Fitting a nanobody to a helix and sheet on a type 11 methyltransferase

A surface that mixes small hydrophobic side chains with amides and charges poses a chemical problem: a binder must cover the nonpolar patches without stripping water from polar groups that it cannot pair. The target here, a type 11 methyltransferase from Flavobacteriaceae or possibly one domain of it, presented such a surface across a helix, strands and loops. Every structure and outcome below came from computed models of the complex, and none was measured.

The target sequence was: MHRPNPIEIFKTNVEDESTAVRTVNALHENFKNVCANFDLEDCDRILRVESLDGNFLLHEIQQFLNNLNLEVQLIMD

The starting nanobody was: QVQLQESGGGLVQPGGSLRLSCAASGRTLSGYWVSWFRQAPGKEREFVAVAFWGVGNTFYADSVQGRFTVSRDDAKNTVYLQMNSLKPEDTAVYYCAITTPLRRLWEPRYWGQGTQVTVSS

Backbone model:
């Protein structure tokens, strides 16, 4: 039985598709064990980062996003 | 709109190899992620491998790591899954799918019809 992989959800200020695509591509180039996507139709411009192997490097992902000058806020609840 | 056509499935003995192809029409695969999923009878569909766009980044499920290789030929608008050292547990219908950075990997918008792979002695 396949169980859901760990996922972290970020509120962002990303509004345009080109920024969203570049951000996801950069995440995939730098973190081989995650898959990310944006939901830009959500009012919070959600970024999802999902573990592909059950492992997660939350701190490193948050630092990486900050280094891209993105305003992101982890949604804990 | 896009249509995906898998091919290359079949019956093979344990330890054998198969190469699956996923040809896309109606849209170039450049800029898109192409993934392989499989579904065995009575089980939930599971992720197998993904070929991300760009620098050729790839990722594999633990169950196939080291035995399967995914690759892209963007000039032919085709993605391949090379399956080596096949085991009976690899028996499933294999699907290719495409998605974008604006959708979850597990919720692709377009799926192929599937190709049956059967590994038995």
């Amino acid at each position: 039985m396949h169980r859901p992989n760990p996922i972290e959800i970020f509120k962002t200020n990303v509004e345009d598709e080109s920024t969203a695509v570049r951000t996801v591509n950069a995440l995939h180039e730098n973190f081989k064990n995650v898959c990310a996507n944006f939901d830009l139709e959500d009012c919070d411009r959600i970024l999802r980062v999902e573990s592909l192997d059950g492992n997660f490097l939350l701190h490193e992902i948050q630092q990486f996003l900050n280094n891209l000058n993105l305003e992101v806020q982890l949604i804990m609840d | 709109q896009v249509q995906l056509q898998e091919s290359g499935g079949g019956l093979v003995q344990p330890g054998g190899s198969l190469r699956l192809s996923c040809a896309a029409s109606g849209r170039t695969l450049s800029g898109y992620w192409v993934s392989w999923f499989r579904q065995a009878p009575g089980k939930e569909r599971e992720f197998v491998a993904v070929a991300f766009w760009g620098v050729g980044n790839t990722f594999y499920a633990d169950s196939v790591q080291g035995r399967f290789t995914v690759s892209r030929d963007d000039a032919k608008n085709t993605v391949y899954l090379q399956m080596n050292s096949l085991k009976p547990e690899d028996t499933a219908v294999y699907y290719c799918a495409i998605t974008t950075p604006l959708r979850r990997l597990w919720e692709p918008r377009y799926w192929g019809q599937g190709t049956q792979v059967t590994v038995s002695s």

Residues were numbered sequentially along each chain, without an antibody numbering scheme. All replacements were made in the binder, within its loops CDR1, CDR2 and CDR3, and each candidate was built from and compared with the best design so far.

The first candidate combined R103T and W106L in CDR3. R103 only grazed target N37 and F38, while W106 lay against target E50. The ranking was essentially unchanged, and the starting design stayed. The model could not place this variant reliably, so its contacts offered no explanation.

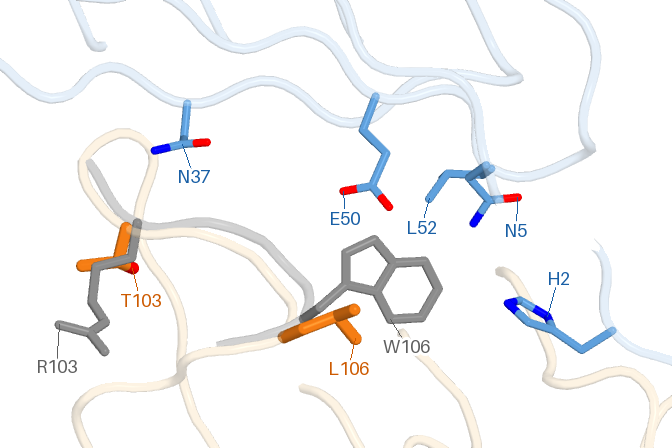
W106L and R103T are shown near target N5, N37, E50 and L52, with old side chains gray, new ones orange and target residues blue. These views use one predicted model apiece and draw its polar contacts as dashes; a bond that most other predictions lack is treated as absent in the text.

The second candidate paired W33H in CDR1 with L102F in CDR3. W33 covered target V24, H28 and C35, and L102 touched target E17 and L40. The pair was predicted to stabilize the complex and was carried forward. H33 kept only target H28, whereas F102 added target A20, V21 and F38 to the leucine's contacts. The larger ring probably filled a mostly nonpolar space between helix and strand, although its contribution could not be separated from that of W33H.

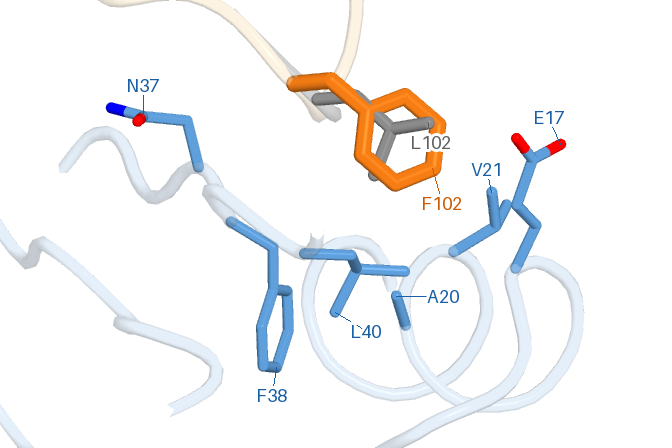
L102F is shown among target E17, A20, V21, F38 and L40.

Next came F52Y in CDR2 and R104N in CDR3. F52 rested on target H28, C35 and L52, while R104 lay against target R48 and formed a salt bridge with target E50. This candidate ranked far worse and was dropped. No dependable structure emerged, but a short, neutral asparagine could not have preserved the salt bridge, and the tyrosine hydroxyl may have lacked a partner.

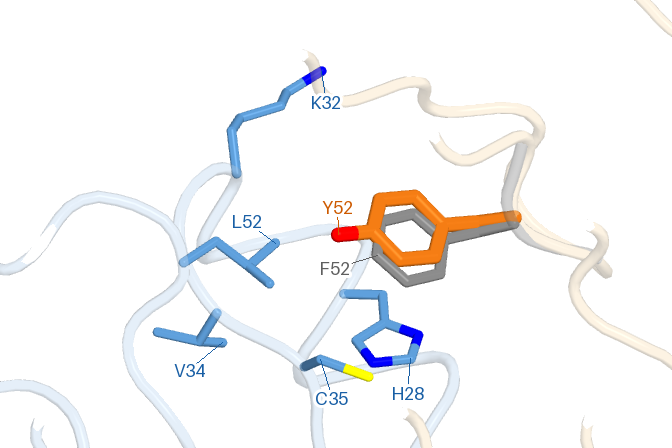
F52Y is laid onto the earlier design's pose beside target H28, C35 and L52.

The fourth candidate changed CDR2 through G54P and F59V. G54 brushed target N25, and F59 sat against target L52 and D53. It scored below the best design so far and was set aside, its binding geometry uncertain. Proline may have constrained the loop unfavorably, or valine may have been too short to cover what the ring had covered.

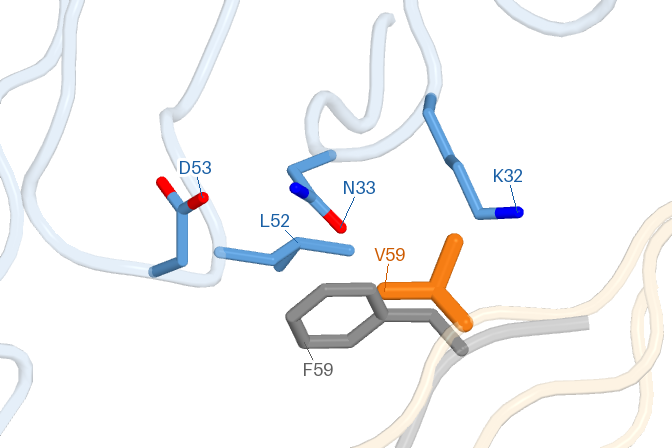
F59V is shown with target K32, N33, L52 and D53.

F59E and R104G then replaced the ring on target L52 and D53 and the arginine at target R48 and E50. The result was a large predicted loss, and neither was kept. The new contacts could not be established. Glycine necessarily gave up the salt bridge, and a glutamate near target D53 would plausibly have been repelled.

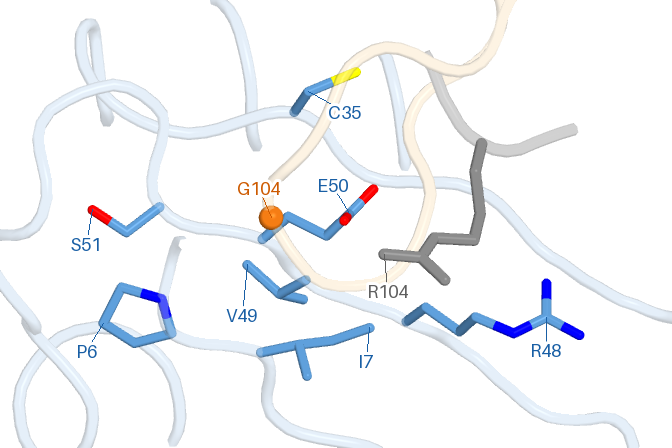
R104G is overlaid on the earlier design's pose near target C35, R48 and E50.

In the sixth candidate, F52L and W106V exchanged aromatic side chains for aliphatic ones. F52 touched target H28, C35 and L52, and W106 touched target E50 and L52. The pair was predicted to destabilize the complex greatly and was discarded. Lost surface coverage was a reasonable inference, though there was no reliable arrangement in which to check it.

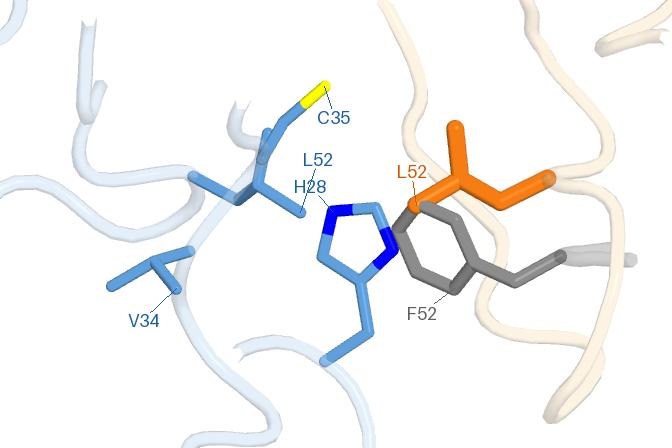
F52L is shown beside target H28, V34, C35 and L52.

The seventh candidate carried V55S and N57R in CDR2. V55 contacted target N25, H28 and E29, while N57 hydrogen bonded to the backbone of target H28 and to target K32, against which it also rested. The candidate scored about level with the best design so far and was not adopted. S55 touched only target E29, and R57 retained the backbone bond and the packing but lost the hydrogen bond to K32. Either the lost interactions mattered little or the replacements offset each other.

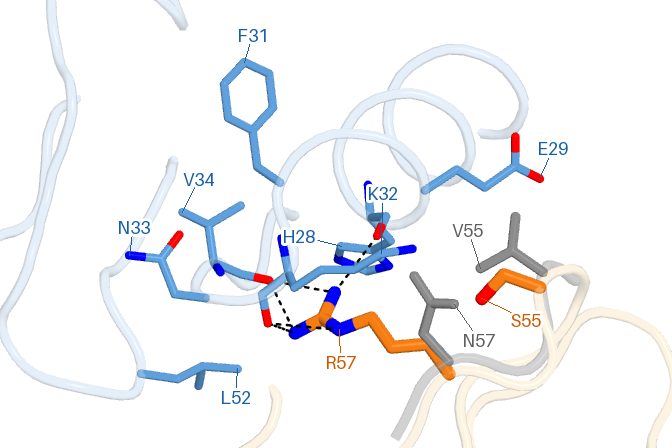
N57R and V55S are shown near target H28, E29 and K32.

G54I and V55Q enlarged adjacent residues, the glycine that skimmed target N25 and the valine on target N25, H28 and E29. This candidate ranked worse and was left behind. Its placement was uncertain, but the loop may have needed glycine's flexibility or had little room beside the helix.

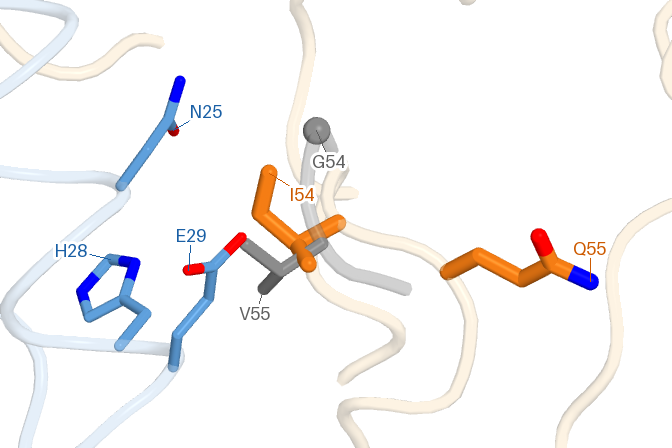
G54I and V55Q are shown with target N25, H28 and E29.

The ninth candidate joined F59V to L105M in CDR3. F59 lay on target L52 and D53, and L105 on target C35. A large predicted loss ruled it out, and no trustworthy contacts could be read. Both candidates containing F59V had now lost ground, which suggested a need for the ring, although the longer, more flexible methionine could also have contributed.

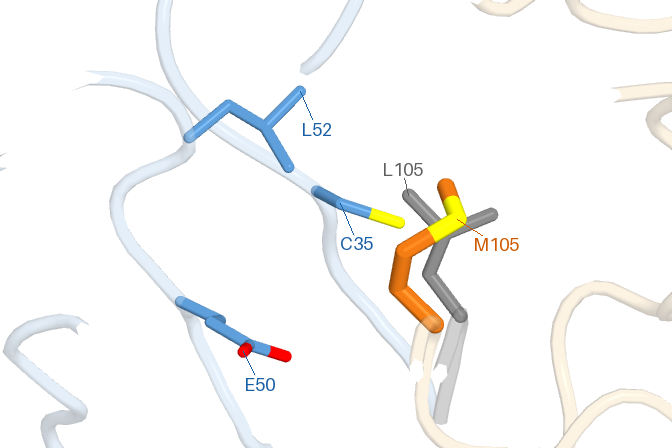
L105M is shown near target C35, E50 and L52.

F52I and F102I put isoleucine in place of the ring on target H28, C35 and L52 and the ring among target E17, A20, V21, F38 and L40. The candidate scored far below the best design so far and was rejected. The model left its orientation unresolved. Isoleucine, though hydrophobic, probably could not reproduce the broad, flat face of phenylalanine at one or both sites.

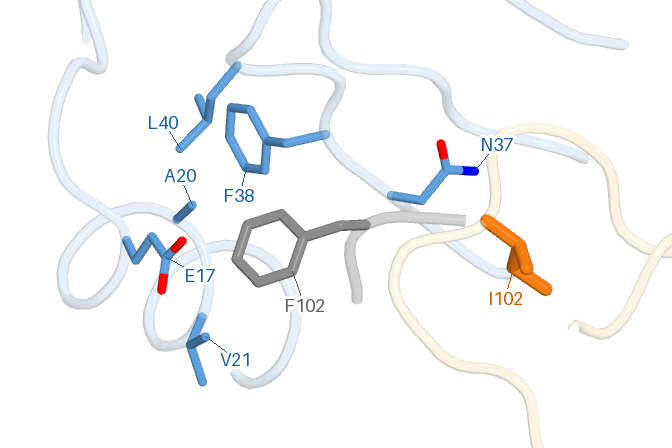
F102I is laid onto the earlier design's pose among target E17, A20, V21, F38 and L40.

The eleventh candidate combined W106L with E107R in CDR3. W106 touched target E50 and L52, while E107 had no persistent target contact. It ranked better and became the best design so far. L106 kept both of the tryptophan's partners, R107 also made no lasting contact, and binder N57 lost its hydrogen bond to target K32. These contacts did not explain the gain. Since W106L had brought no gain alongside R103T, the charge reversal may have helped at a distance against this acidic target, but the parent designs differed too.

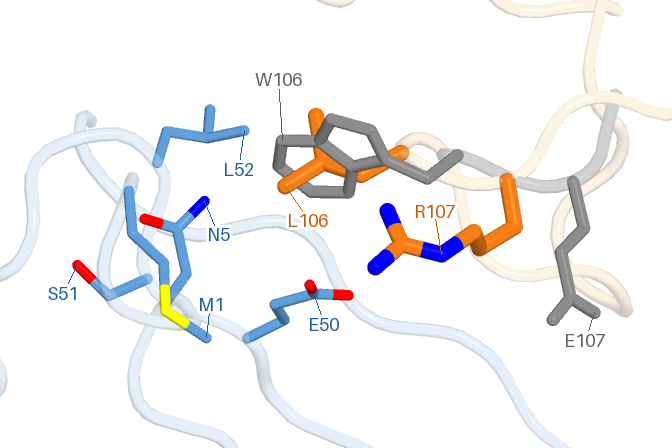
W106L and E107R are shown near target N5, E50 and L52.

On that background, G54H and V55L replaced the glycine lightly touching target N25 and the valine on target N25 and E29. Strong destabilization was predicted, and the pair was dropped without a well-defined binding mode. Every candidate that replaced G54 had fared worse, consistent with a tight turn or limited space, although none changed it alone.

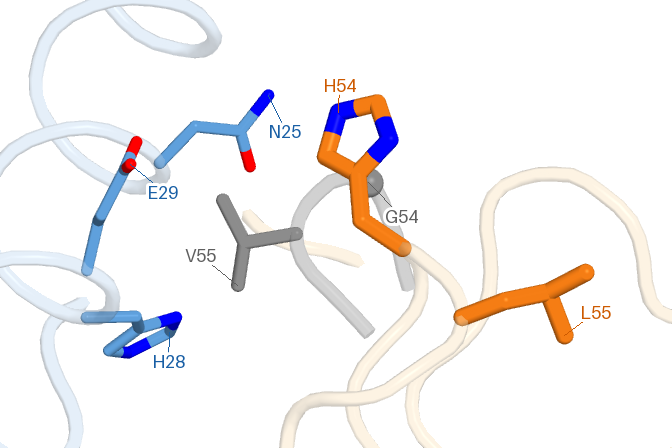
V55L and G54H are overlaid on the earlier design's pose beside target N25, H28 and E29.

The thirteenth candidate made CDR2 more polar with V50T and F52D. V50 had marginal contact with target L52, and F52 rested on target H28 and C35. It ranked far worse and was not retained. Its geometry remained doubtful, but aspartate would likely have removed packing while placing a charge where it was costly to bury.

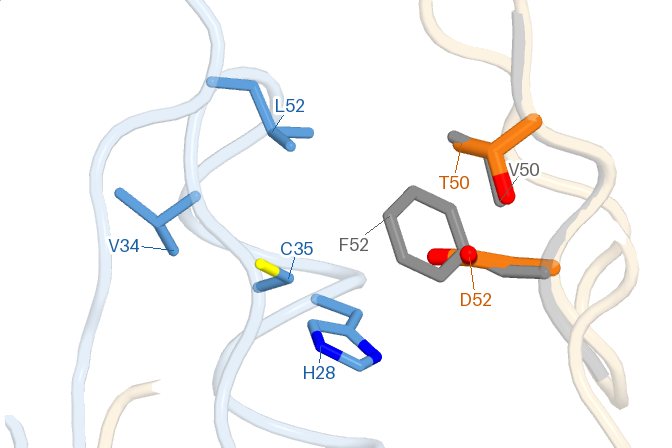
F52D and V50T are laid onto the earlier design's pose near target H28, C35 and L52.

F59Y and L106S each introduced a hydroxyl. F59 by then spanned target K32, N33, L52 and D53, and L106 touched target E50 and L52. The predicted loss was large, so the best design so far stood. With no reliable model of the new interface, the cause could have been serine's smaller nonpolar surface, a poorly accommodated tyrosine, or both.

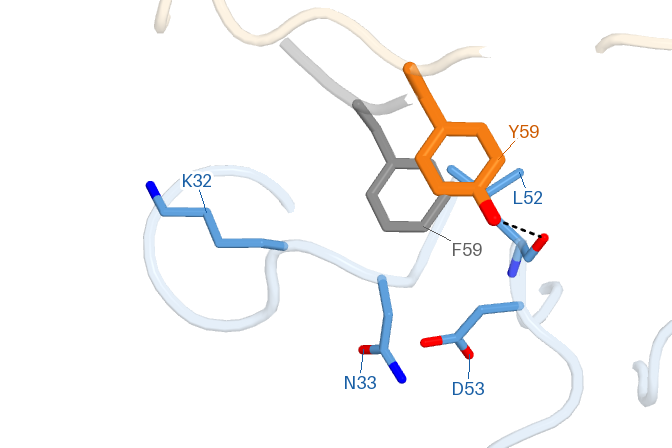
F59Y is shown with target K32, N33, L52 and D53.

The fifteenth candidate brought together V55T and R103T. V55 lay against target N25 and E29, and R103 just reached target N37. This gave a large predicted gain, and both were carried forward. T55 touched only target N25, T103 still grazed target N37, and binder H33 lost its contact with target H28. The contacts did not account for the improvement. Threonine may have suited the polar helix surface while preserving valine's shape, or the change at 103 may have helped CDR3 in this background, though R103T had shown no benefit in its earlier pairing.

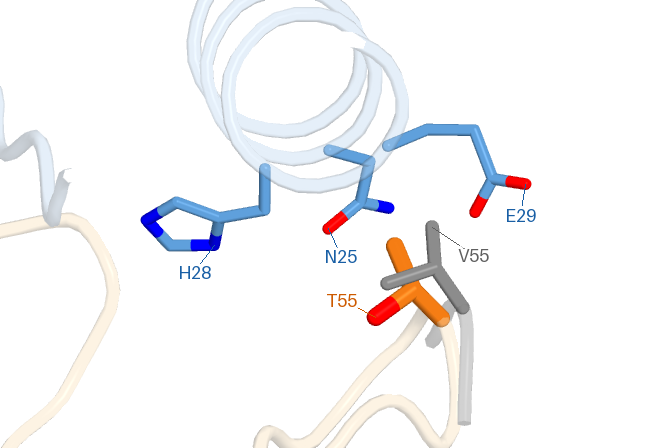
V55T is shown beside target N25, H28 and E29.

L105W and L106F next introduced rings in place of the leucine on target C35 and the leucine on target N5, E50 and L52. The candidate scored far below the best design so far and was discarded. W105 reached target C35 and L52, F106 kept only target E50, and binder H33 regained target H28. The adjacent rings may have crowded each other, shifting position 106 away from target N5 and L52.

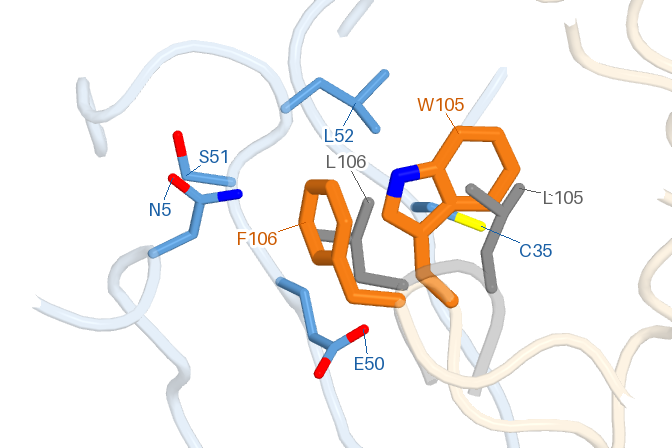
L106F and L105W are shown near target N5, C35, E50 and L52.

The seventeenth candidate combined T55G with L106W. T55 touched target N25, and L106 touched target N5, E50 and L52. It ranked far worse and was not kept. G55 had no steady contact, while W106 lay against target E50 and hydrogen bonded to it but lost target N5 and L52. Binder H33 regained target H28, and binder N57 recovered its hydrogen bond to target K32. The added hydrogen bonds apparently failed to repay the lost packing or a looser CDR2.

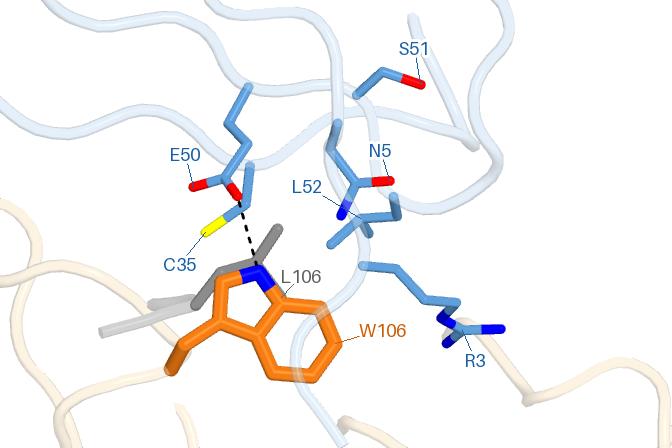
L106W is shown near target N5, C35, E50 and L52.

The best design overall was the fifteenth candidate, carrying W33H, V55T, L102F, R103T, W106L and E107R. It ranked far better than the start, and its interface was predicted with confidence.

Its sequence was: QVQLQESGGGLVQPGGSLRLSCAASGRTLSGYHVSWFRQAPGKEREFVAVAFWGTGNTFYADSVQGRFTVSRDDAKNTVYLQMNSLKPEDTAVYYCAITTPFTRLLRPRYWGQGTQVTVSS

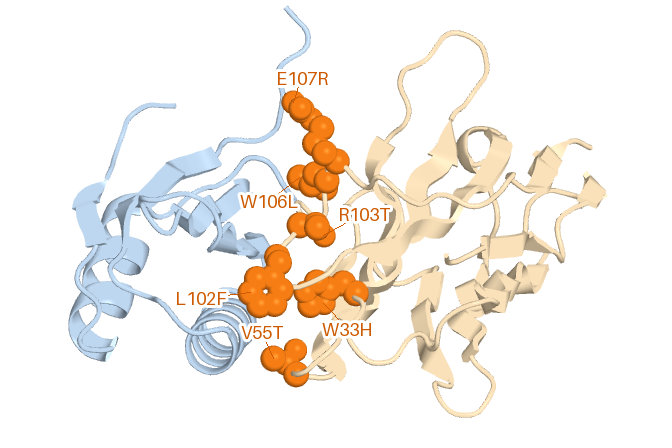
The whole final complex is shown with the target pale blue, the binder pale orange and side chains that differ from the start as orange spheres.

The predictions favored an interface built around binder phenylalanines: F102 between the target helix and F38 and L40, F52 on target H28 and C35, and F59 across target K32, N33, L52 and D53. They also favored arginine at binder position 104, paired with target E50, and leucines at 105 and 106, the first on target C35 and the second on target N5, E50 and L52. Binder P101 rested on target V21 and V24 and made a backbone hydrogen bond with target F38, and framework F47 touched target L52, but neither was varied. In CDR2, the preferred pattern was glycine at 54 and a compact threonine at 55, while N57, finally hydrogen bonded to target E29, appeared more tolerant of change.

Because replacements always came in pairs, these preferences remained inferences. Within that limit, the predictions argued against shrinking the phenylalanines or adding polar groups to them, removing the charge at 104, adding bulk at 54 and 55, or putting large rings at both 105 and 106. They favored side chains sized to each nonpolar patch, supported by a salt bridge to target E50.